The target was a cupin type-2 domain-containing protein.

Target sequence: MQIDPRTPTTKNPPEQFTGDVWLDPIASPRDEGQRMIVAKVRFAPGARTAWHSHALGQTLHITQGVAWVQPRGQEKVEATAGQTLYCPPGEEHWHGATPDSFMEHIAMLDAADDPATTTTWLEHVNDEDYRAVLRPPG

Starting nanobody (VHH) binder sequence: QVQLVESGGGLVQAGGSLRLSCAASGYIFFLVYLAWFRRAPGKEREFVAAIRNSGSKTFYTDSVKGRFTISRDHAKNTVSLQMNSLRPEDTAVYYCATIHIFIDPFYWGQGTRVTVSA

In silico complex, binder last:
């Protein structure tokens, strides 16, 4: 057993995100057979991912604020702190903060054998699509 | 804070072999892949090969499959590229790089030149 040294926070690359997003790695594969990737991700107001998918799926656990999430072909929905989102393998989606507050989540996913498919990044989410109305209640 | 230092480049005849090495230091436990890219004269950098940081899985661009082998030495904290059956088209500066949860590498080495003469 070891206590890992503190990892420097990194800022997201603009190719895969809009607005300011910061990432702190928590876990990555260290030994043979392991696949687990875990990171804490913080979004400034208005910031969001590009559309993307994961060959082995992704789980997001919201720790602070309110997340906007949209699966491809579906309406945008909200998730709040304490909620967990599951994105099945191959499902294209985006997620981010609302325009009004920061959002933070833990991201959990598995490394694929083909590095290009662990995360497949697609187009950015423009402001018009980002601000589209949420799915109505009920 | 990852530092990558390549070595092993040089001049070699077509059909020959060369072994590149990359020493990695710093916070490497969070990396998912270590990779080799290359930049031929007048071209953009292109992907060559990748290996899981654990060493458990390898991935190659089609033009080098069967000729190049990427490997990881955990004790020395190095990643190596064994290049066999070299062709003049393999002439390039070879770069060691890291891949996290994104496709684009975060850290690059300085590069090591490989020249393959006809």
């Amino acid at each position: 057993m070891q206590i890992d040294p503190r990892t420097p926070t990194t800022k997201n690359p603009p190719e895969q995100f809009t607005g300011d997003v910061w990432l702190d790695p928590i876990a990555s594969p260290r030994d043979e057979g392991q696949r687990m990737i875990v990171a804490k991700v913080r979004f400034a107001p208005g910031a969001r991912t590009a559309w993307h998918s994961h060959a082995l799926g992704q789980t997001l656990h919201i720790t602070q604020g309110v997340a906007w999430v949209q699966p491809r072909g579906q309406e945008k929905v909200e998730a709040t702190a304490g909620q967990t989102l599951y994105c099945p393998p191959g499902e294209e989606h985006w997620h981010g903060a609302t325009p009004d507050s920061f959002m933070e989540h833990i991201a959990m996913l598995d490394a694929a054998d083909d590095p290009a498919t662990t995360t497949t990044w697609l187009e950015h989410v423009n402001d018009e699509d980002y601000r589209a109305v949420l799915r109505p209640p009920g | 804070q990852v530092q990558l230092v390549e070595s092993g480049g040089g001049l070699v005849q077509a059909g020959g072999s060369l072994r590149l090495s990359c020493a990695a230091s710093g916070y490497i436990f969070f990396l998912v892949y270590l990779a080799w890219f290359r930049r031929a004269p007048g071209k953009e950098r292109e992907f060559v090969a990748a290996i899981r940081n654990s060493g458990s899985k390898t991935f190659y661009t089609d033009s080098v499959k069967g000729r190049f082998t990427i490997s990881r030495d955990h004790a020395k904290n190095t990643v190596s590229l064994q290049m066999n059956s070299l062709r003049p088209e393999d002439t390039a500066v070879y770069y060691c790089a890291t891949i996290h949860i994104f496709i684009d590498p975060f850290y690059w080495g300085q590069g090591t030149r490989v020249t393959v003469s006809a």

All structures and binding outcomes described here were computational predictions, and none came from an assay.

## Mutant 1: Tyr33Ile

In CDR1, binder Tyr33 lay against target Pro115 and hydrogen-bonded to Thr118 and the Ala112 backbone. Tyr33Ile scored below the starting design, which remained the parent. The mutant could not be placed reliably, possibly because isoleucine lacks a broad ring to cover the proline.

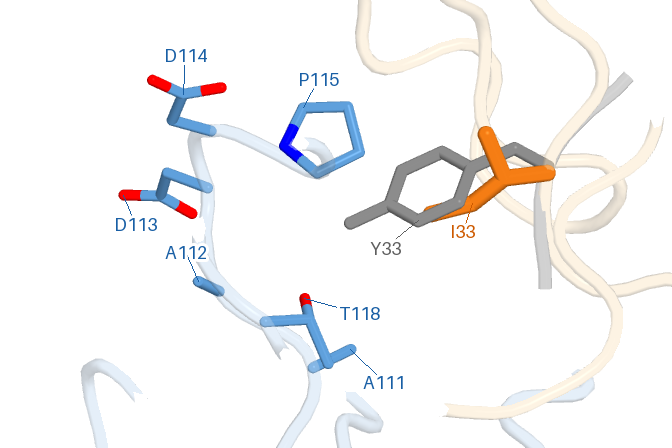
Tyr33Ile, with the old side chain gray, the new one orange, and target residues including Ala112, Pro115 and Thr118 blue. The close-ups each come from a single predicted structure, whose polar contacts are dashed; the discussion ignores those that don't recur across predictions.

## Mutant 2: Arg52Lys

In CDR2, binder Arg52 formed a salt bridge with target Asp113 and a hydrogen bond to the Ala111 backbone, close to the like-charged Arg35. Arg52Lys was predicted to be harmful, and its binding geometry was uncertain. Since lysine kept the charge, arginine's reach or hydrogen bonding probably mattered.

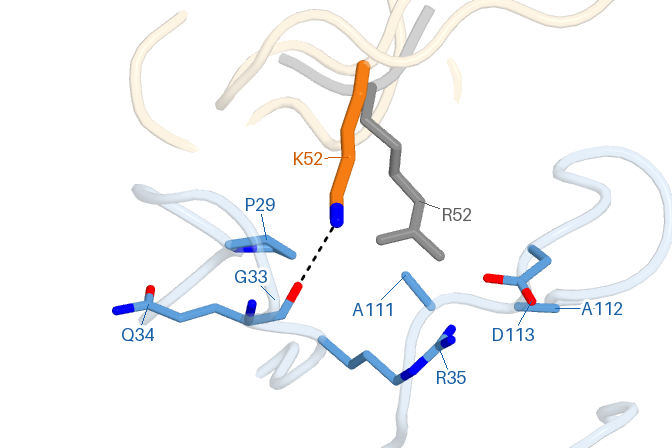
Arg52Lys with target Arg35, Ala111 and Asp113.

## Mutant 3: Tyr27Phe, Arg52Lys, Ile101Leu

Tyr27Phe and Ile101Leu accompanied Arg52Lys. Binder Tyr27 touched target Thr7 and Pro8, while Ile101 in CDR3 met target Ile37 and hydrogen-bonded through its backbone to Thr119. The combination underperformed the parent in silico. No dependable complex emerged, and Arg52Lys alone may have accounted for the decline.

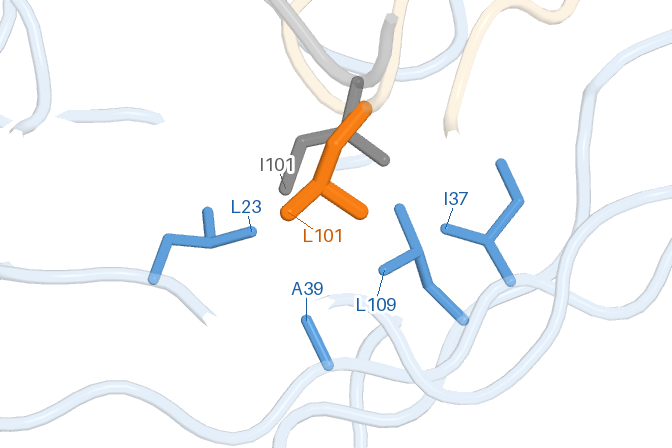
Ile101Leu with target Leu23, Ile37, Ala39 and Leu109.

## Mutant 4: Tyr33Trp, Lys57Arg, Phe59Tyr

These edits replaced binder Tyr33, beside target Pro115, and two CDR2 residues: Lys57, salt-bridged to target Asp113, and Phe59, resting on target Asp114 and Pro115. The mutant was predicted to bind better and became the parent.

Trp33 kept the proline contact without tyrosine's hydrogen bonds, Arg57 kept the salt bridge despite nearing target Arg35, and Tyr59 added a hydrogen bond to Asp114. Binder Arg52 and Phe106 gained contacts with target Pro29 and Thr10, respectively. Tryptophan's larger ring may have helped, but no edit was isolated.

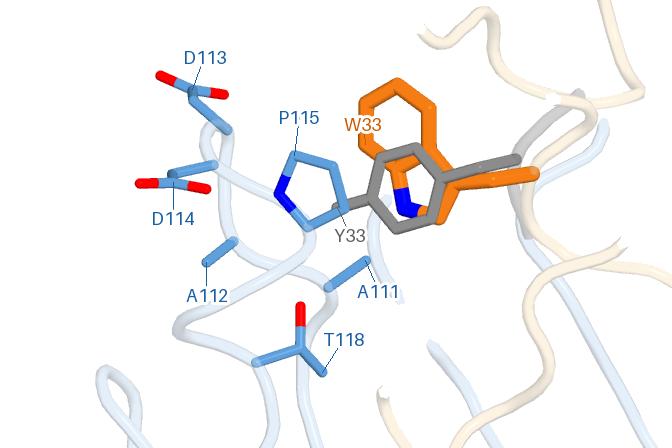
Tyr33Trp with target Ala112, Pro115 and Thr118.

## Mutant 5: Trp33Ile, Tyr59Phe, Asp104Ser

Binder Trp33 and Tyr59 both contacted target Pro115, whereas Asp104 in CDR3 only grazed target Gln16. Editing all three was computed to be strongly unfavorable. No reliable arrangement was found; losing the ring at position 33 was a plausible contributor, as in mutant 1.

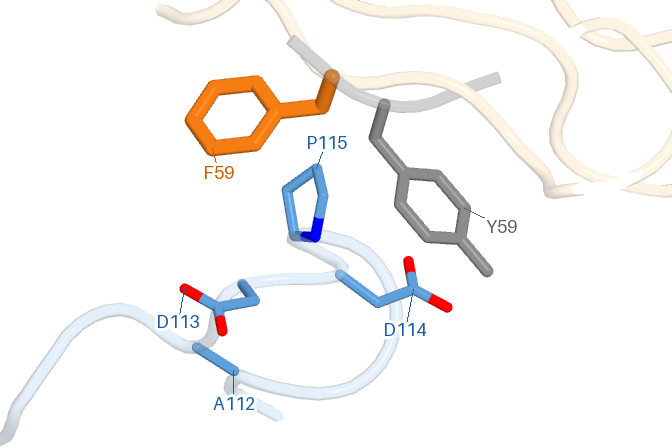
Tyr59Phe with target Asp114 and Pro115.

## Mutant 6: Trp33Leu, Arg57Lys, Ile99Leu

Binder Trp33 and CDR3 residue Ile99 leaned on target Pro115, and binder Arg57 paired with target Asp113. The mutant scored far below the parent and lacked a trustworthy binding mode. Ring loss was again suspect, although the three effects could not be separated.

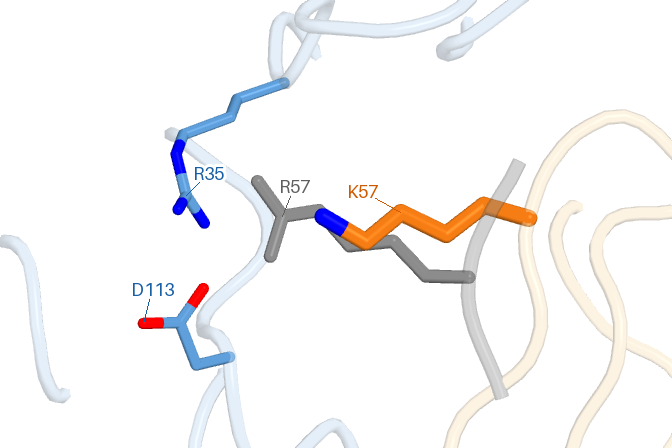
Arg57Lys with target Arg35 and Asp113.

## Mutant 7: Tyr59Met

Binder Tyr59 covered target Asp114 and Pro115, hydrogen-bonding to the aspartate. With Tyr59Met, the nanobody was predicted to bind much worse. Its contacts were unresolved, but a flexible chain probably substituted poorly for a flat ring against proline.

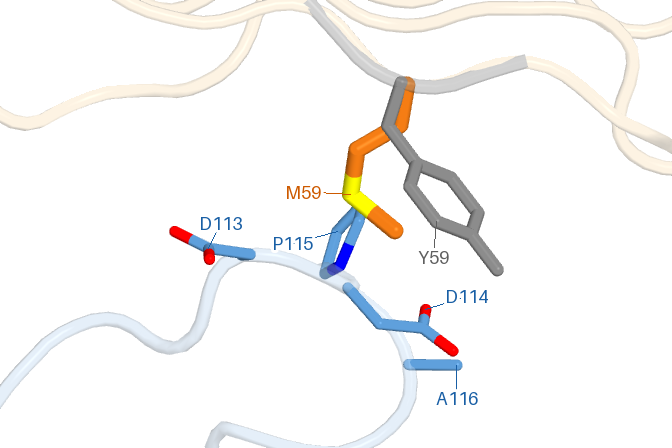
Tyr59Met laid onto the parent's pose, with target Asp114 and Pro115.

## Mutant 8: Leu31Tyr

Binder Leu31, in CDR1, made only marginal contact with target Ser28. Leu31Tyr was predicted to be very harmful and yielded no credible complex. That faint original contact did not explain so large a loss.

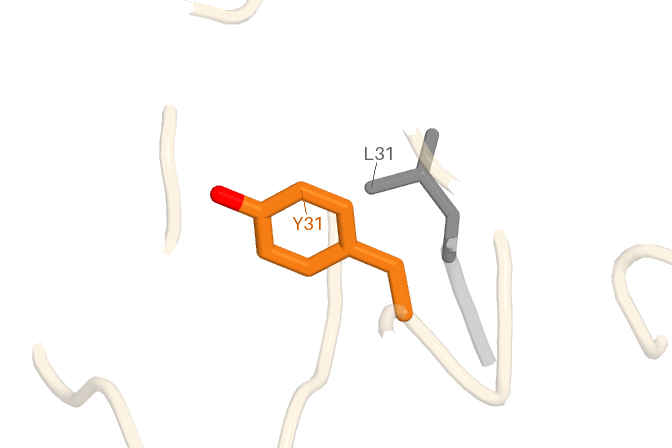
Leu31Tyr, with no target residue close enough to be drawn.

## Mutant 9: Tyr59Phe

Tyr59Phe removed the binder hydroxyl that bonded to target Asp114, restoring the starting residue. The mutant outperformed the parent in silico and replaced it, carrying Trp33 and Arg57 forward. Phe59 still lay against target Asp114 and Pro115, suggesting that the ring mattered and that the hydrogen bond did not repay the cost of stripping water from its partners. By inference, mutant 4 owed its gain to one or both of its other edits.

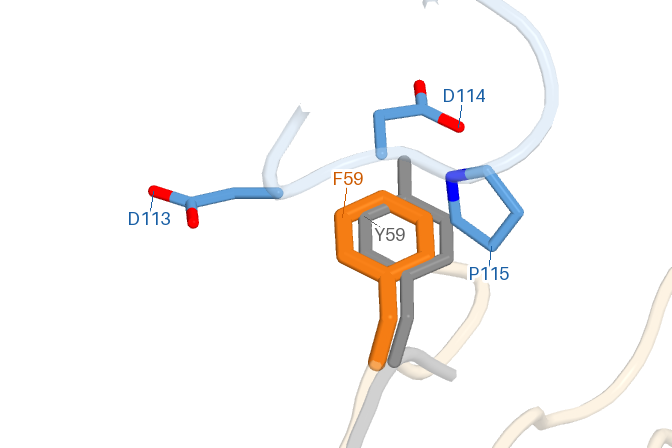
Tyr59Phe with target Asp113, Asp114 and Pro115.

## Mutant 10: Phe59Leu, Ile99Val, Phe102Tyr

Binder Phe59 and Ile99 adjoined target Pro115. In CDR3, Phe102 sat among target Leu23, Val41, Ala107 and Leu109, with a backbone hydrogen bond to Trp121. Together the edits were computed to be highly unfavorable, leaving the placement uncertain. Thinner packing around the proline or a hydroxyl in a nonpolar patch could have been responsible.

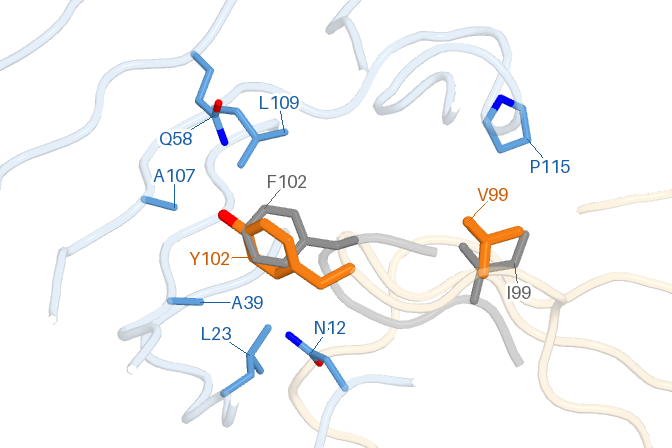
Phe102Tyr and Ile99Val with target Leu23, Ala107, Leu109 and Pro115.

## Mutant 11: Ile99Leu

Ile99Leu moved the branch point of a binder side chain touching target Pro115. It scored below the parent. Leu99 still reached the proline, but binder Phe47 no longer did, so the altered shape may have disturbed neighboring packing.

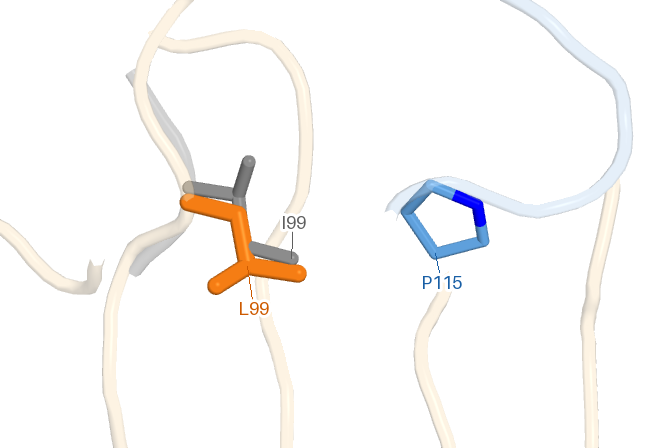
Ile99Leu with target Pro115.

## Mutant 12: Arg52Gly

In this parent, binder Arg52 lay along target Pro29 and hydrogen-bonded to the Gln34 backbone, still near Arg35. Arg52Gly underperformed by a wide margin in silico. No convincing complex was modelled; glycine presumably forfeited both contacts and may have loosened CDR2.

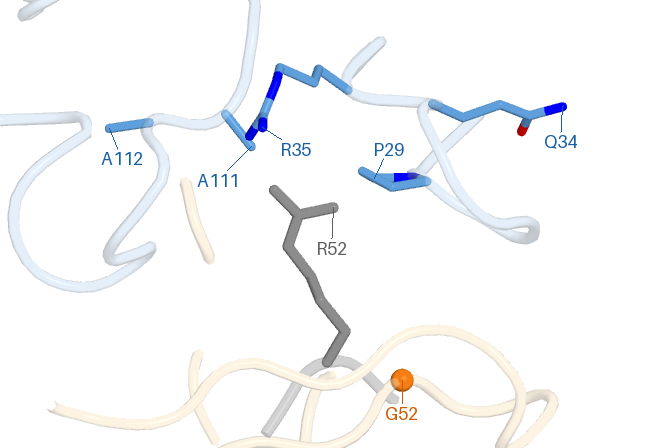
Arg52Gly with target Pro29, Gln34 and Arg35.

## Mutant 13: Tyr27Asn, Trp33Pro, Asp104Pro

Binder Tyr27 and Trp33 met target Pro8 and Pro115, respectively, and binder Asp104 brushed target Trp121. The mutant was predicted to bind far worse, with no well-defined orientation. Either removing two rings or constraining two loops with prolines could have contributed.

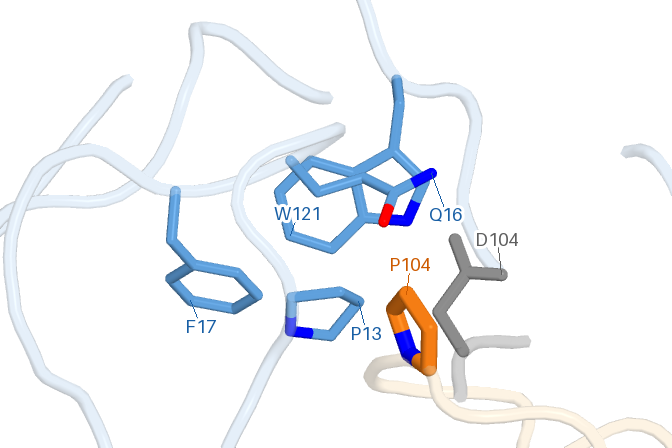
Asp104Pro with target Pro13, Gln16, Phe17 and Trp121.

## Mutant 14: His100Phe

Binder His100, in CDR3, scarcely reached target Leu23. His100Phe was predicted to be helpful and was carried forward. Phe100 nestled against target Thr10, Leu23 and Pro25, a largely nonpolar surface that probably suited it better than the more polar histidine. The gain came despite binder Phe30 and Ile99 losing contact with target Asp4 and Pro115, respectively.

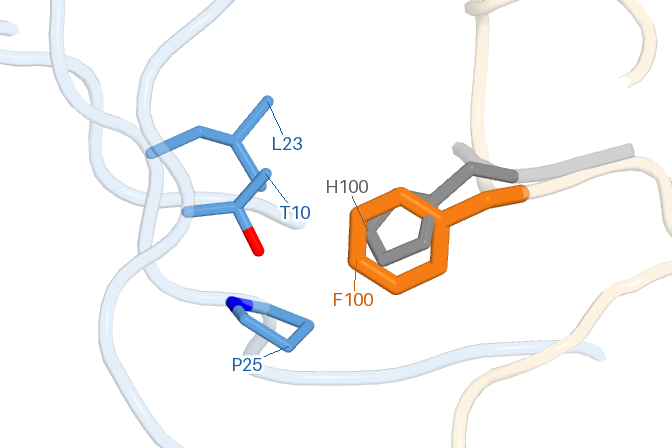
His100Phe with target Thr10, Leu23 and Pro25.

## Mutant 15: Ala50Asp, Arg52Asp, Phe59Tyr

In the binder's CDR2, Ala50 skimmed target Pro115, Arg52 engaged target Pro29 and Gln34, and Phe59 covered target Asp114 and Pro115. The mutant scored far below the parent and could not be positioned with confidence. It lost Arg52 and reversed a favorable edit, and a charge near Pro115 may have added to the cost.

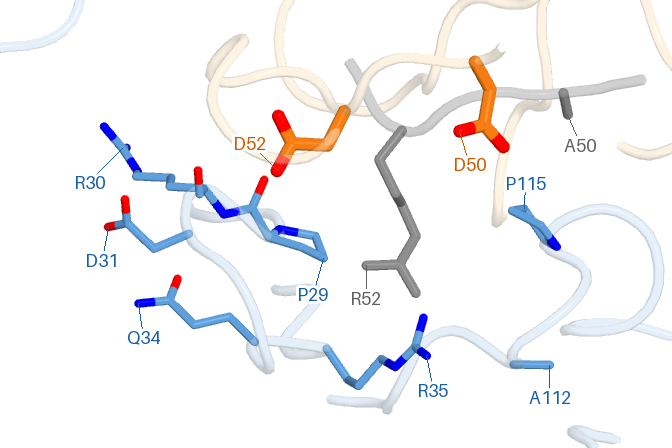
Arg52Asp and Ala50Asp with target Pro29, Gln34, Arg35 and Pro115.

## Mutant 16: Val32Leu, Ser54Asp, Arg57Asn

Binder Val32 in CDR1 touched target Pro29 and Ile37. In CDR2, Ser54 met target Arg30, and Arg57 paired with target Asp113. The edits were computed to be strongly unfavorable and were not kept.

The binder shifted, and none of the new residues held a consistent contact. Binder Phe29, Arg52 and Ile101 separated from target Pro5, Pro29 and Pro25, respectively. Possible causes included crowding by leucine, the added negative charge and the lost salt bridge.

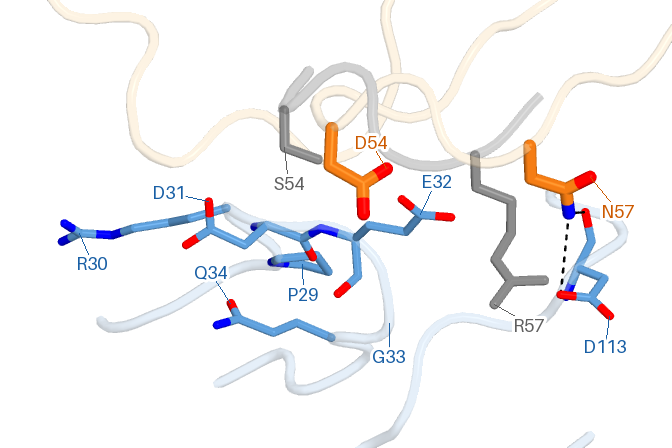
Arg57Asn and Ser54Asp with target Arg30, Glu32 and Asp113.

## Final design and target preferences

Mutant 14 was the best design, differing from the start by Tyr33Trp, Lys57Arg and His100Phe. It was predicted to bind far better than the start, and its interface was modelled with moderate confidence.

Final sequence: QVQLVESGGGLVQAGGSLRLSCAASGYIFFLVWLAWFRRAPGKEREFVAAIRNSGSRTFYTDSVKGRFTISRDHAKNTVSLQMNSLRPEDTAVYYCATIFIFIDPFYWGQGTRVTVSA

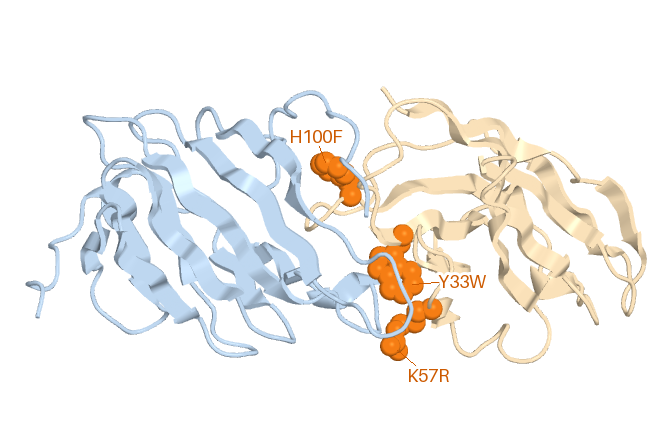
The final complex, with the target pale blue, the binder pale orange and side chains differing from the start as orange spheres.

The predictions favored aromatic rings on the target's prolines and nonpolar patches: binder Trp33 and Phe59 on target Pro115, and binder Phe100 on target Leu23 and Pro25. Binder Ile101 and Phe102 extended the nonpolar contact, and Tyr27, Phe29 and Phe30 covered other target prolines, although none of these five was edited alone. In CDR2, the preferred design had arginine at position 52, reaching the target backbone, and at 57, pairing with target Asp113.

The predictions argued against nonaromatic residues at binder positions 33 and 59, a hydroxyl at 59, tyrosine at 31 and leucine at 99. Every tested replacement of Arg52 was also disfavored, as were both combinations that added aspartate to CDR2.